Client: How does a small helical binder cover a site where hydrophobic side chains, spread over strands and loops, lie among charged ones? The target is the head-tail adaptor protein of Sphingomonas sp. Leaf67.

Target sequence: MDPFAMAIDAQYRAPGSVAADYWAGGGTLPPVPVRIIRSRPDRIERFAGFQIDVRTETFEVRRSEVAQPVIGDLIAVGDERFEVLIEPQIDVEGLSWIMLAEPRA

Starting minibinder: NPLRTKKDVKRFRRRLKELRKEFKKYKKKHSGRPVIKVSLLLSLAQYMIDHPKRYSKKQAQDLFDYIEELLKQ

Here is the predicted structure of the unmutated complex.
Amino acid sequence: MDPFAMAIDAQYRAPGSVAADYWAGGGTLPPVPVRIIRSRPDRIERFAGFQIDVRTETFEVRRSEVAQPVIGDLIAVGDERFEVLIEPQIDVEGLSWIMLAEPRA
Amino acid sequence: NPLRTKKDVKRFRRRLKELRKEFKKYKKKHSGRPVIKVSLLLSLAQYMIDHPKRYSKKQAQDLFDYIEELLKQ
Repeated sequence: MDPFAMAIDAQYRAPGSVAADYWAGGGTLPPVPVRIIRSRPDRIERFAGFQIDVRTETFEVRRSEVAQPVIGDLIAVGDERFEVLIEPQIDVEGLSWIMLAEPRA
Repeated sequence: NPLRTKKDVKRFRRRLKELRKEFKKYKKKHSGRPVIKVSLLLSLAQYMIDHPKRYSKKQAQDLFDYIEELLKQ
């Protein structure tokens, strides 16, 4: 058992995670349900720096749920839609993808 | 006001080069999620330069200032 994998999985069961639908293949494949960790870096920066007004949000998803996220992938959280803007980056443990996405209609 | 004058874009490109040099130094002293955060923000900064009509000059200035502050830590 990999203790880092166990810790990551526990994080995705915690209240800080949310249900979402994910369209892989640059948004072209059918949606699949995933658990994500969502944060708005600009929201945190607004408290610290107050001058940053960027509408991108950070999404994290386990590699076990999305093997190869790419630019153009779509994420839906409730009524909100987001599109992955830049190349996703794998975390240091190689277990989760970290993505920046921008709201879409 | 949109980020679209030739002078503004050229200035931000030059500044991005400087920030990338500082990021190399930052990576020597830091690891883990802080490095990933700065890497993603630098990629966003490049995206803003490449899509000047989608972002204001203020948005770009604020992002670049924020990255610079992060790199000093």

Consultant: It must bury hydrophobic surface without stranding charges. Every structure and binding effect here comes from computation, not experiment. Each candidate is compared with the parent sequence, the best design so far.

Client: Binder L40 rests against target I86, Q89, I98 and L100. Is L40->M a gain or a loss?

Consultant: A predicted gain, so it enters the parent sequence. Methionine keeps those neighbours and reaches target M99, perhaps because its flexible chain fits further in. Binder R33 gains a salt bridge to target D91, while binder S39 loses its hydrogen bond to target Q89.

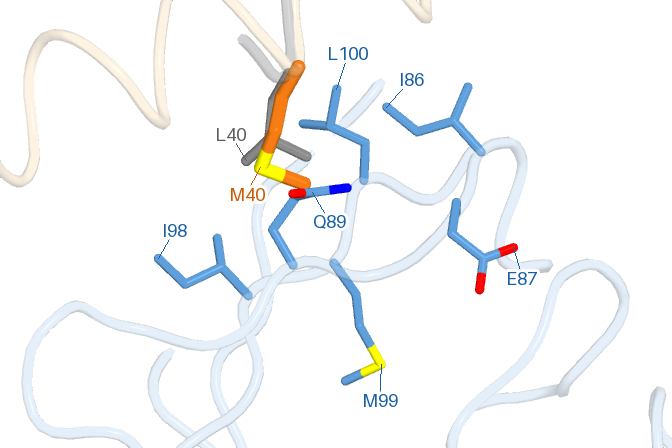
L40->M near target I86, Q89, I98, M99 and L100, with the old side chain gray, the new orange and target residues blue. Throughout, dashed lines are the polar contacts of just the one model drawn; the description keeps to bonds found in a majority of the models.

Client: Binder Y47 touches target L85, and binder E69 target F50. What verdict would you give Y47->I/E69->L?

Consultant: Unfavourable; predicted binding goes down. Isoleucine still meets target L85, but the leucine finds no stable partner. Either mutation could be responsible.

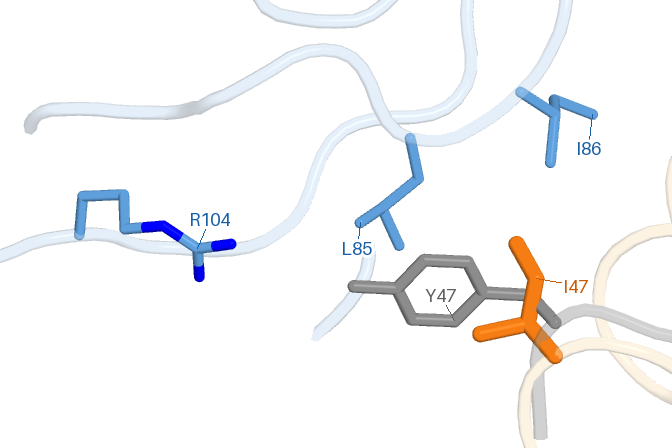
Y47->I beside target L85, I86 and R104.

Client: Binder M40 sits among target I86, I98 and L100, and binder Y66 against target F50 and I52. How's binding affected by M40->L/Y66->E?

Consultant: Very negatively in the prediction, with no reliable placement. This undoes the earlier gain and may also put a charge against hydrophobic surface.

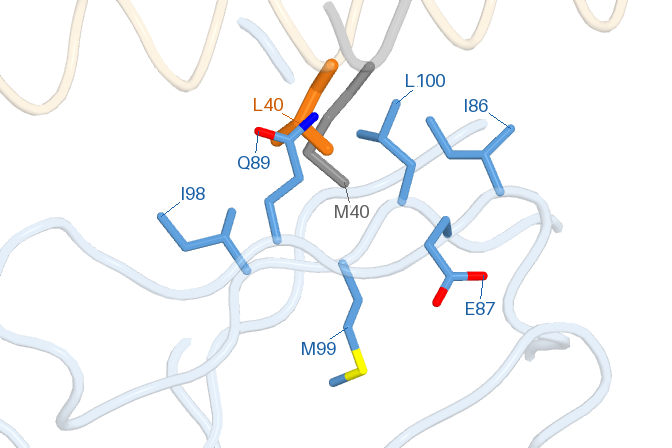
M40->L among target I86, Q89, I98 and L100.

Client: Which way does binding move with Y66->S alone, removing that ring from target F50 and I52?

Consultant: No real change is predicted, so tyrosine stays. Serine only grazes that patch, but binder L70 picks up target F47, possibly compensating.

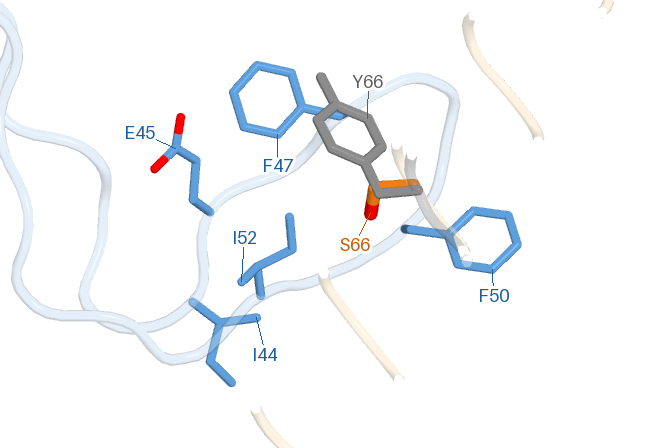
Y66->S near target F47, F50 and I52.

Client: Binder I36 contacts target D91 and I98, while binder L63 brushes target I52. How would you rate I36->Y/L63->W?

Consultant: Strongly negative for predicted affinity. No convincing complex emerges, perhaps because one or both rings are too bulky.

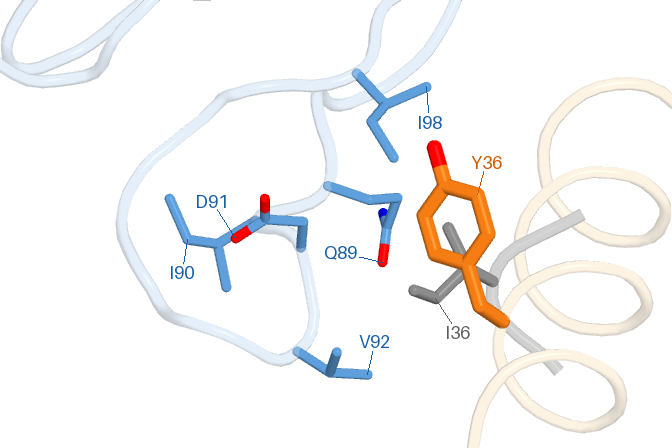
I36->Y near target Q89, D91 and I98.

Client: Binder M40 lies in the cluster around target I98, and binder Y47 on target L85. Is M40->S/Y47->W a gain or a loss?

Consultant: A large predicted loss, leaving the binder's position uncertain. Serine probably leaves a hydrophobic gap, though tryptophan may also fit poorly.

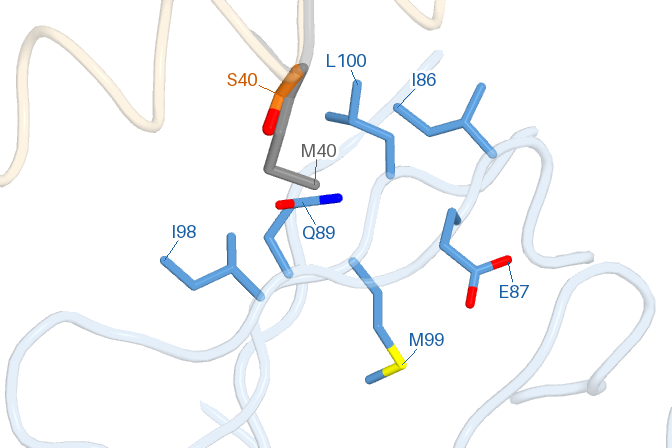
M40->S overlaid on the parent pose, near target I86, I98 and L100.

Client: Binder S39 has no stable partner, and binder Q59 hydrogen-bonds to the backbone of target D53. Your verdict on S39->T/Q59->E?

Consultant: Favourable; predicted binding goes up, and both carry forward. Glutamate stays against target D53 and forms a salt bridge with target R55, which binder R54 and Y55 now also engage. Threonine just brushes target Q89. The charge pair is a plausible cause, but neither mutation is isolated.

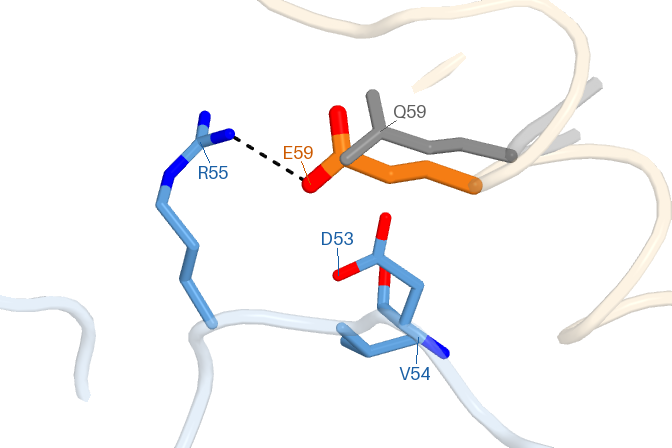
Q59->E beside target D53, V54 and R55.

Client: Binder R33 pairs with target E60 and D91, and binder E59 with target R55. How's binding affected by R33->K/E59->R?

Consultant: Very negatively, as modelled, with no dependable bound arrangement. The new arginine probably repels target R55, and lysine may not reproduce the old arginine's bridging.

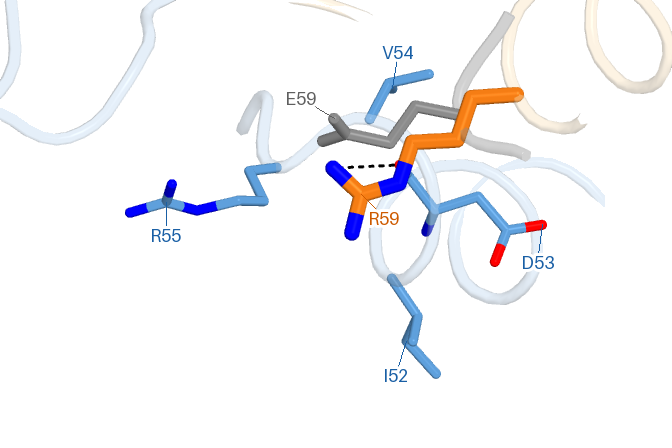
E59->R near target D53 and R55.

Client: Binder K37 lacks a lasting contact, and binder E69 now only skims target F47 and F50. Which direction does K37->D/E69->L take binding?

Consultant: Upward in the prediction, so both join the parent sequence. Leucine settles on target F50, a reasonable hydrophobic match, while aspartate has no steady partner. E69->L also appears in an earlier losing pair, so it cannot simply take the credit.

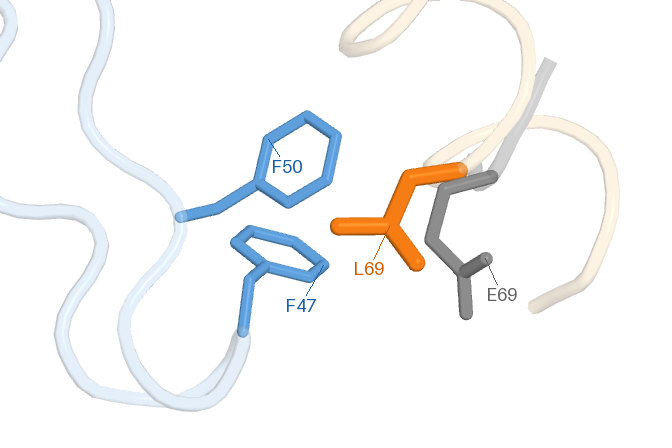
E69->L beside target F47 and F50.

Client: Binder L44 touches target T56 and L100. Binder R54 makes a backbone hydrogen bond with target R55 and pairs with target E102, close to target R104. Your rating for L44->V/R54->H?

Consultant: Strongly negative for expected affinity, without a trustworthy pose. Valine may fall short of the surface, and mostly neutral histidine would probably forfeit the salt bridge.

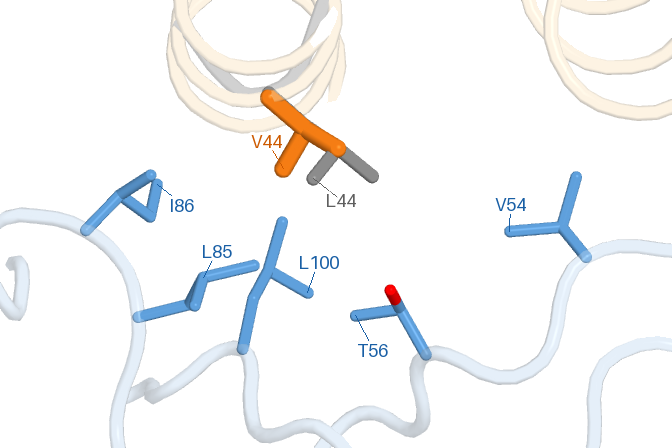
L44->V overlaid on the parent pose, near target V54, T56 and L100.

Client: Binder R33 bridges target E60 and D91 and now touches target I98; binder E59 still pairs with target R55. Is R33->K/E59->K a gain or a loss?

Consultant: A large computed loss. The binder shifts and those salt bridges vanish, leaving binder K33 grazing target V92 and binder K59 on target I52. Keeping a positive charge at 33 does not preserve its pairing here.

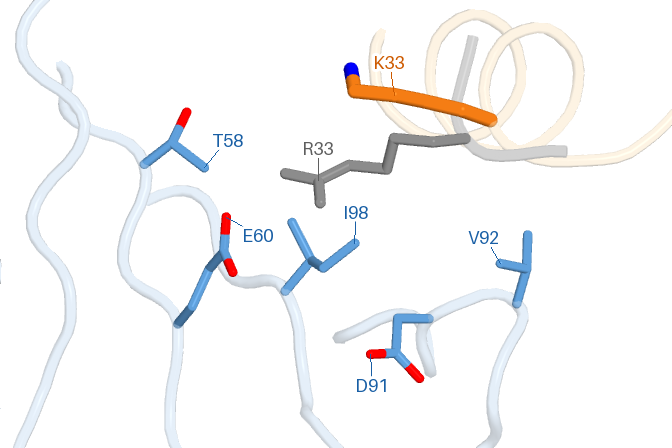
R33->K near target E60, D91, V92 and I98.

Client: What is your verdict on L44->A/E59->M, replacing the leucine on target T56 and L100 and the glutamate paired with target R55?

Consultant: Very unfavourable; predicted binding drops, and no pose is credible. Lost packing and a lost charge pair could both contribute.

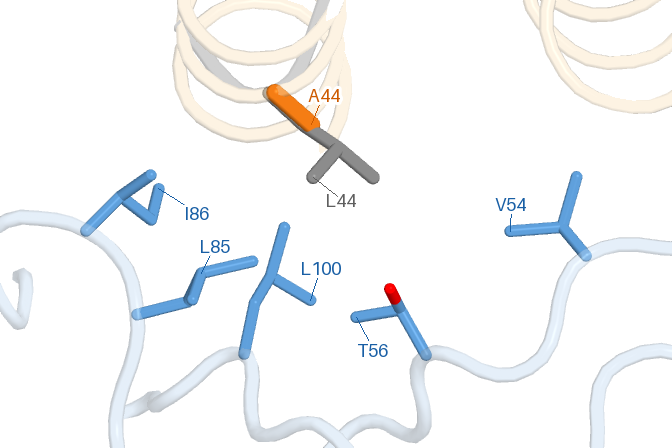
L44->A overlaid on the parent pose, near target V54, T56 and L100.

Client: Binder Y66 now lies against target I44, F47 and I52. How's binding affected by Y66->S in this parent sequence?

Consultant: Positively, by prediction, and it is kept. Serine retains target I52, binder D37 and L41 reach target F47, and that aspartate hydrogen-bonds to the backbone of target A48, although some contacts elsewhere lapse. Removing the ring may let this target loop meet the binder's second helix. The earlier, neutral attempt lacks binder D37, which could explain the difference.

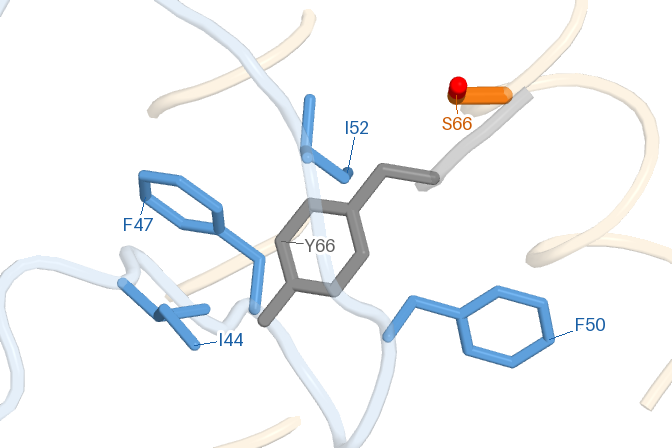
Y66->S near target I44, F47, F50 and I52.

Client: Binder Y55, in a loop, leans on target R55 and hydrogen-bonds to target E102. Which way does Y55->K move binding?

Consultant: Sharply downward in the model. Lysine pairs with target E102 and bonds to the backbone of target V54, but the binder shifts and its D37 loses target F47 and A48. The ring apparently helps set the pose in a way a salt bridge cannot.

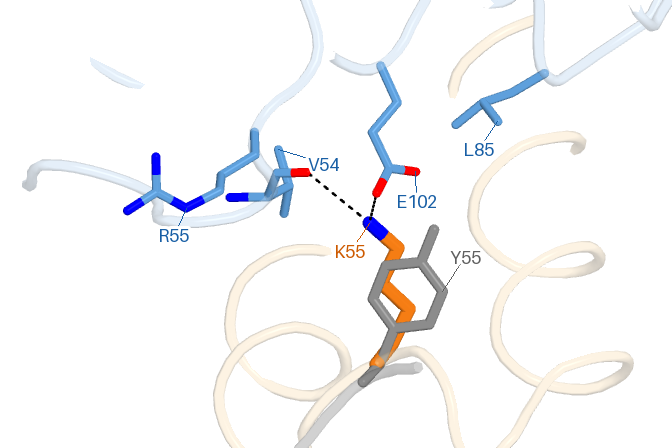
Y55->K beside target V54, R55 and E102.

Client: Binder P34 hardly reaches target A48. How would you rate P34->M?

Consultant: Null, most likely, for predicted affinity, so proline stays. Methionine does rest on target A48, but that contact seems to add little.

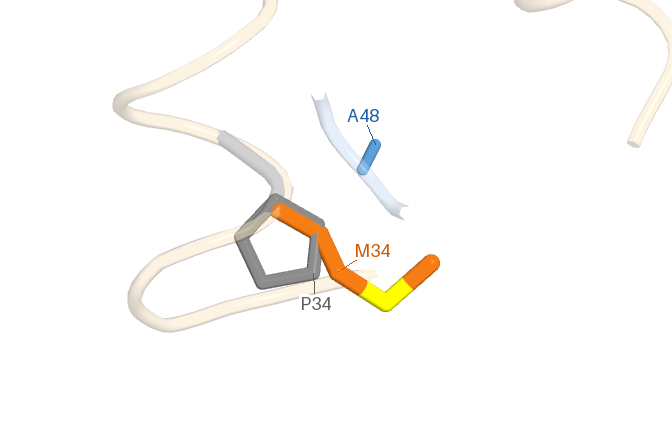
P34->M beside target A48.

Client: Binder L70 covers target A48 and F50. Is L70->V a gain or a loss?

Consultant: Seemingly neither; a predicted wash, and it is not adopted. Valine holds on to target F50, which may be enough.

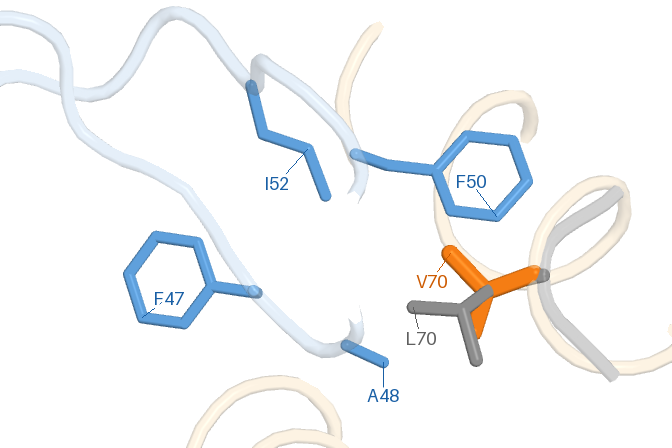
L70->V near target F47, A48 and F50.

Client: Binder L41 meets target F47 and I52. Your verdict on L41->I?

Consultant: Neutral; modelled binding is flat, and leucine remains. Isoleucine keeps both partners, suggesting that either hydrophobic shape serves.

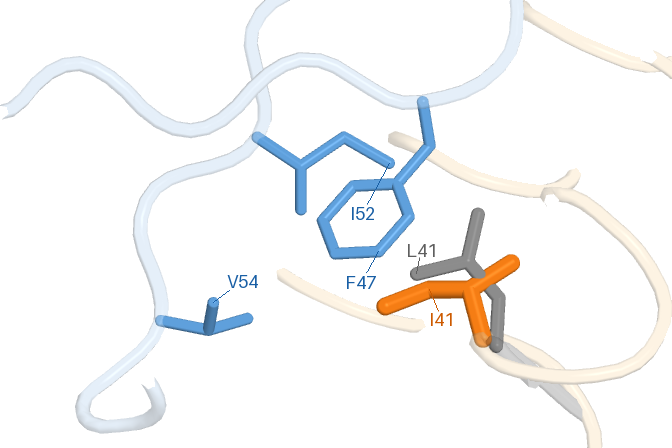
L41->I near target F47, I52 and V54.

Client: Binder R33 pairs with target E60 and lies on target I98, while binder T39 skims target Q89. How's binding affected by R33->H/T39->S?

Consultant: Very negatively, according to the prediction. Histidine hydrogen-bonds to target D91 and touches target V92, but the salt bridge is gone, serine has no steady partner, and binder L41 loses target F47 and I52. Losing arginine's reach and charge is the likelier cause, though unproven.

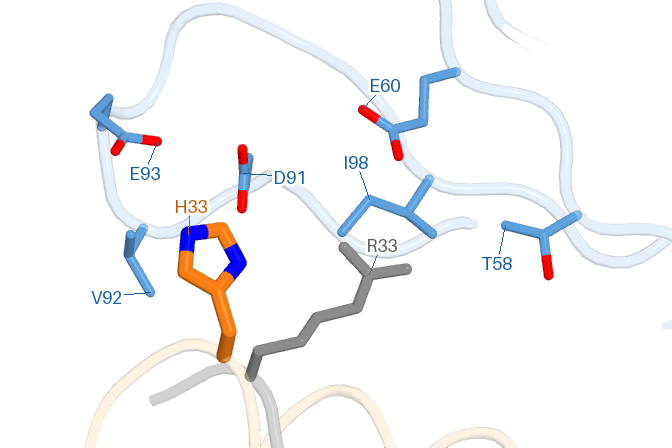
R33->H near target E60, D91, V92 and I98.

Client: Binder M40 contacts target I86, Q89, I98 and L100, and binder L41 target F47 and I52. Which direction for M40->I/L41->K?

Consultant: Steeply downward for predicted binding. Isoleucine keeps methionine's partners, but lysine turns to target D42 and forms a salt bridge with target E45, and binder D37 loses target F47 and A48. Abandoning that hydrophobic patch may outweigh the new charge pair, though branching at 40 could also hurt.

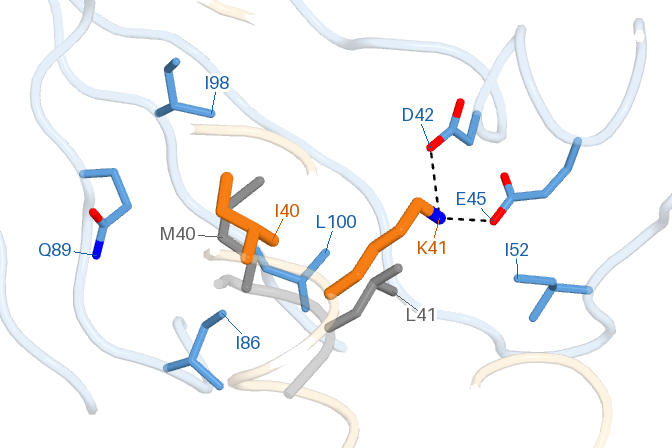
M40->I/L41->K near target D42, E45, I52, I86 and I98.

Client: Which design is best overall?

Consultant: The one carrying K37->D/S39->T/L40->M/Q59->E/Y66->S/E69->L, which is predicted to bind far better than the start, with a confidently modelled interface.

Final sequence: NPLRTKKDVKRFRRRLKELRKEFKKYKKKHSGRPVIDVTMLLSLAQYMIDHPKRYSKKEAQDLFDSIELLLKQ

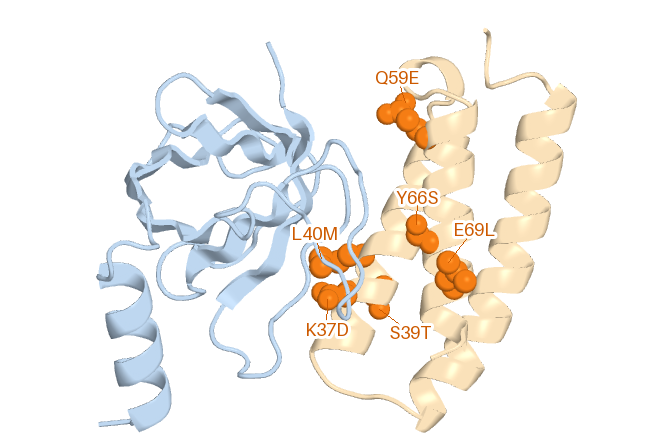
The final complex, with the target pale blue, the binder pale orange and side chains that differ from the start as orange spheres.

Client: So what does this target want from a binder?

Consultant: The predictions favour a hydrophobic helix face: binder M40 among target I86, I98 and L100, leucine or isoleucine at 41 against target F47 and I52, and binder L44 on target V54. Around it they favour binder R33 paired with target E60, binder E59 with target R55, and binder Y55 spanning target R55 and E102. A small serine at 66 suits a binder whose D37 can reach the backbone of target A48, while binder positions 34 and 70 tolerate some change.

They disfavour lysine at 55, and candidates that replace R33, shrink 40 or 44, put positive charge at 41 or 59, or add large rings at 36 and 63. Apart from position 55, those warnings rest on paired mutations, so each position's share remains uncertain.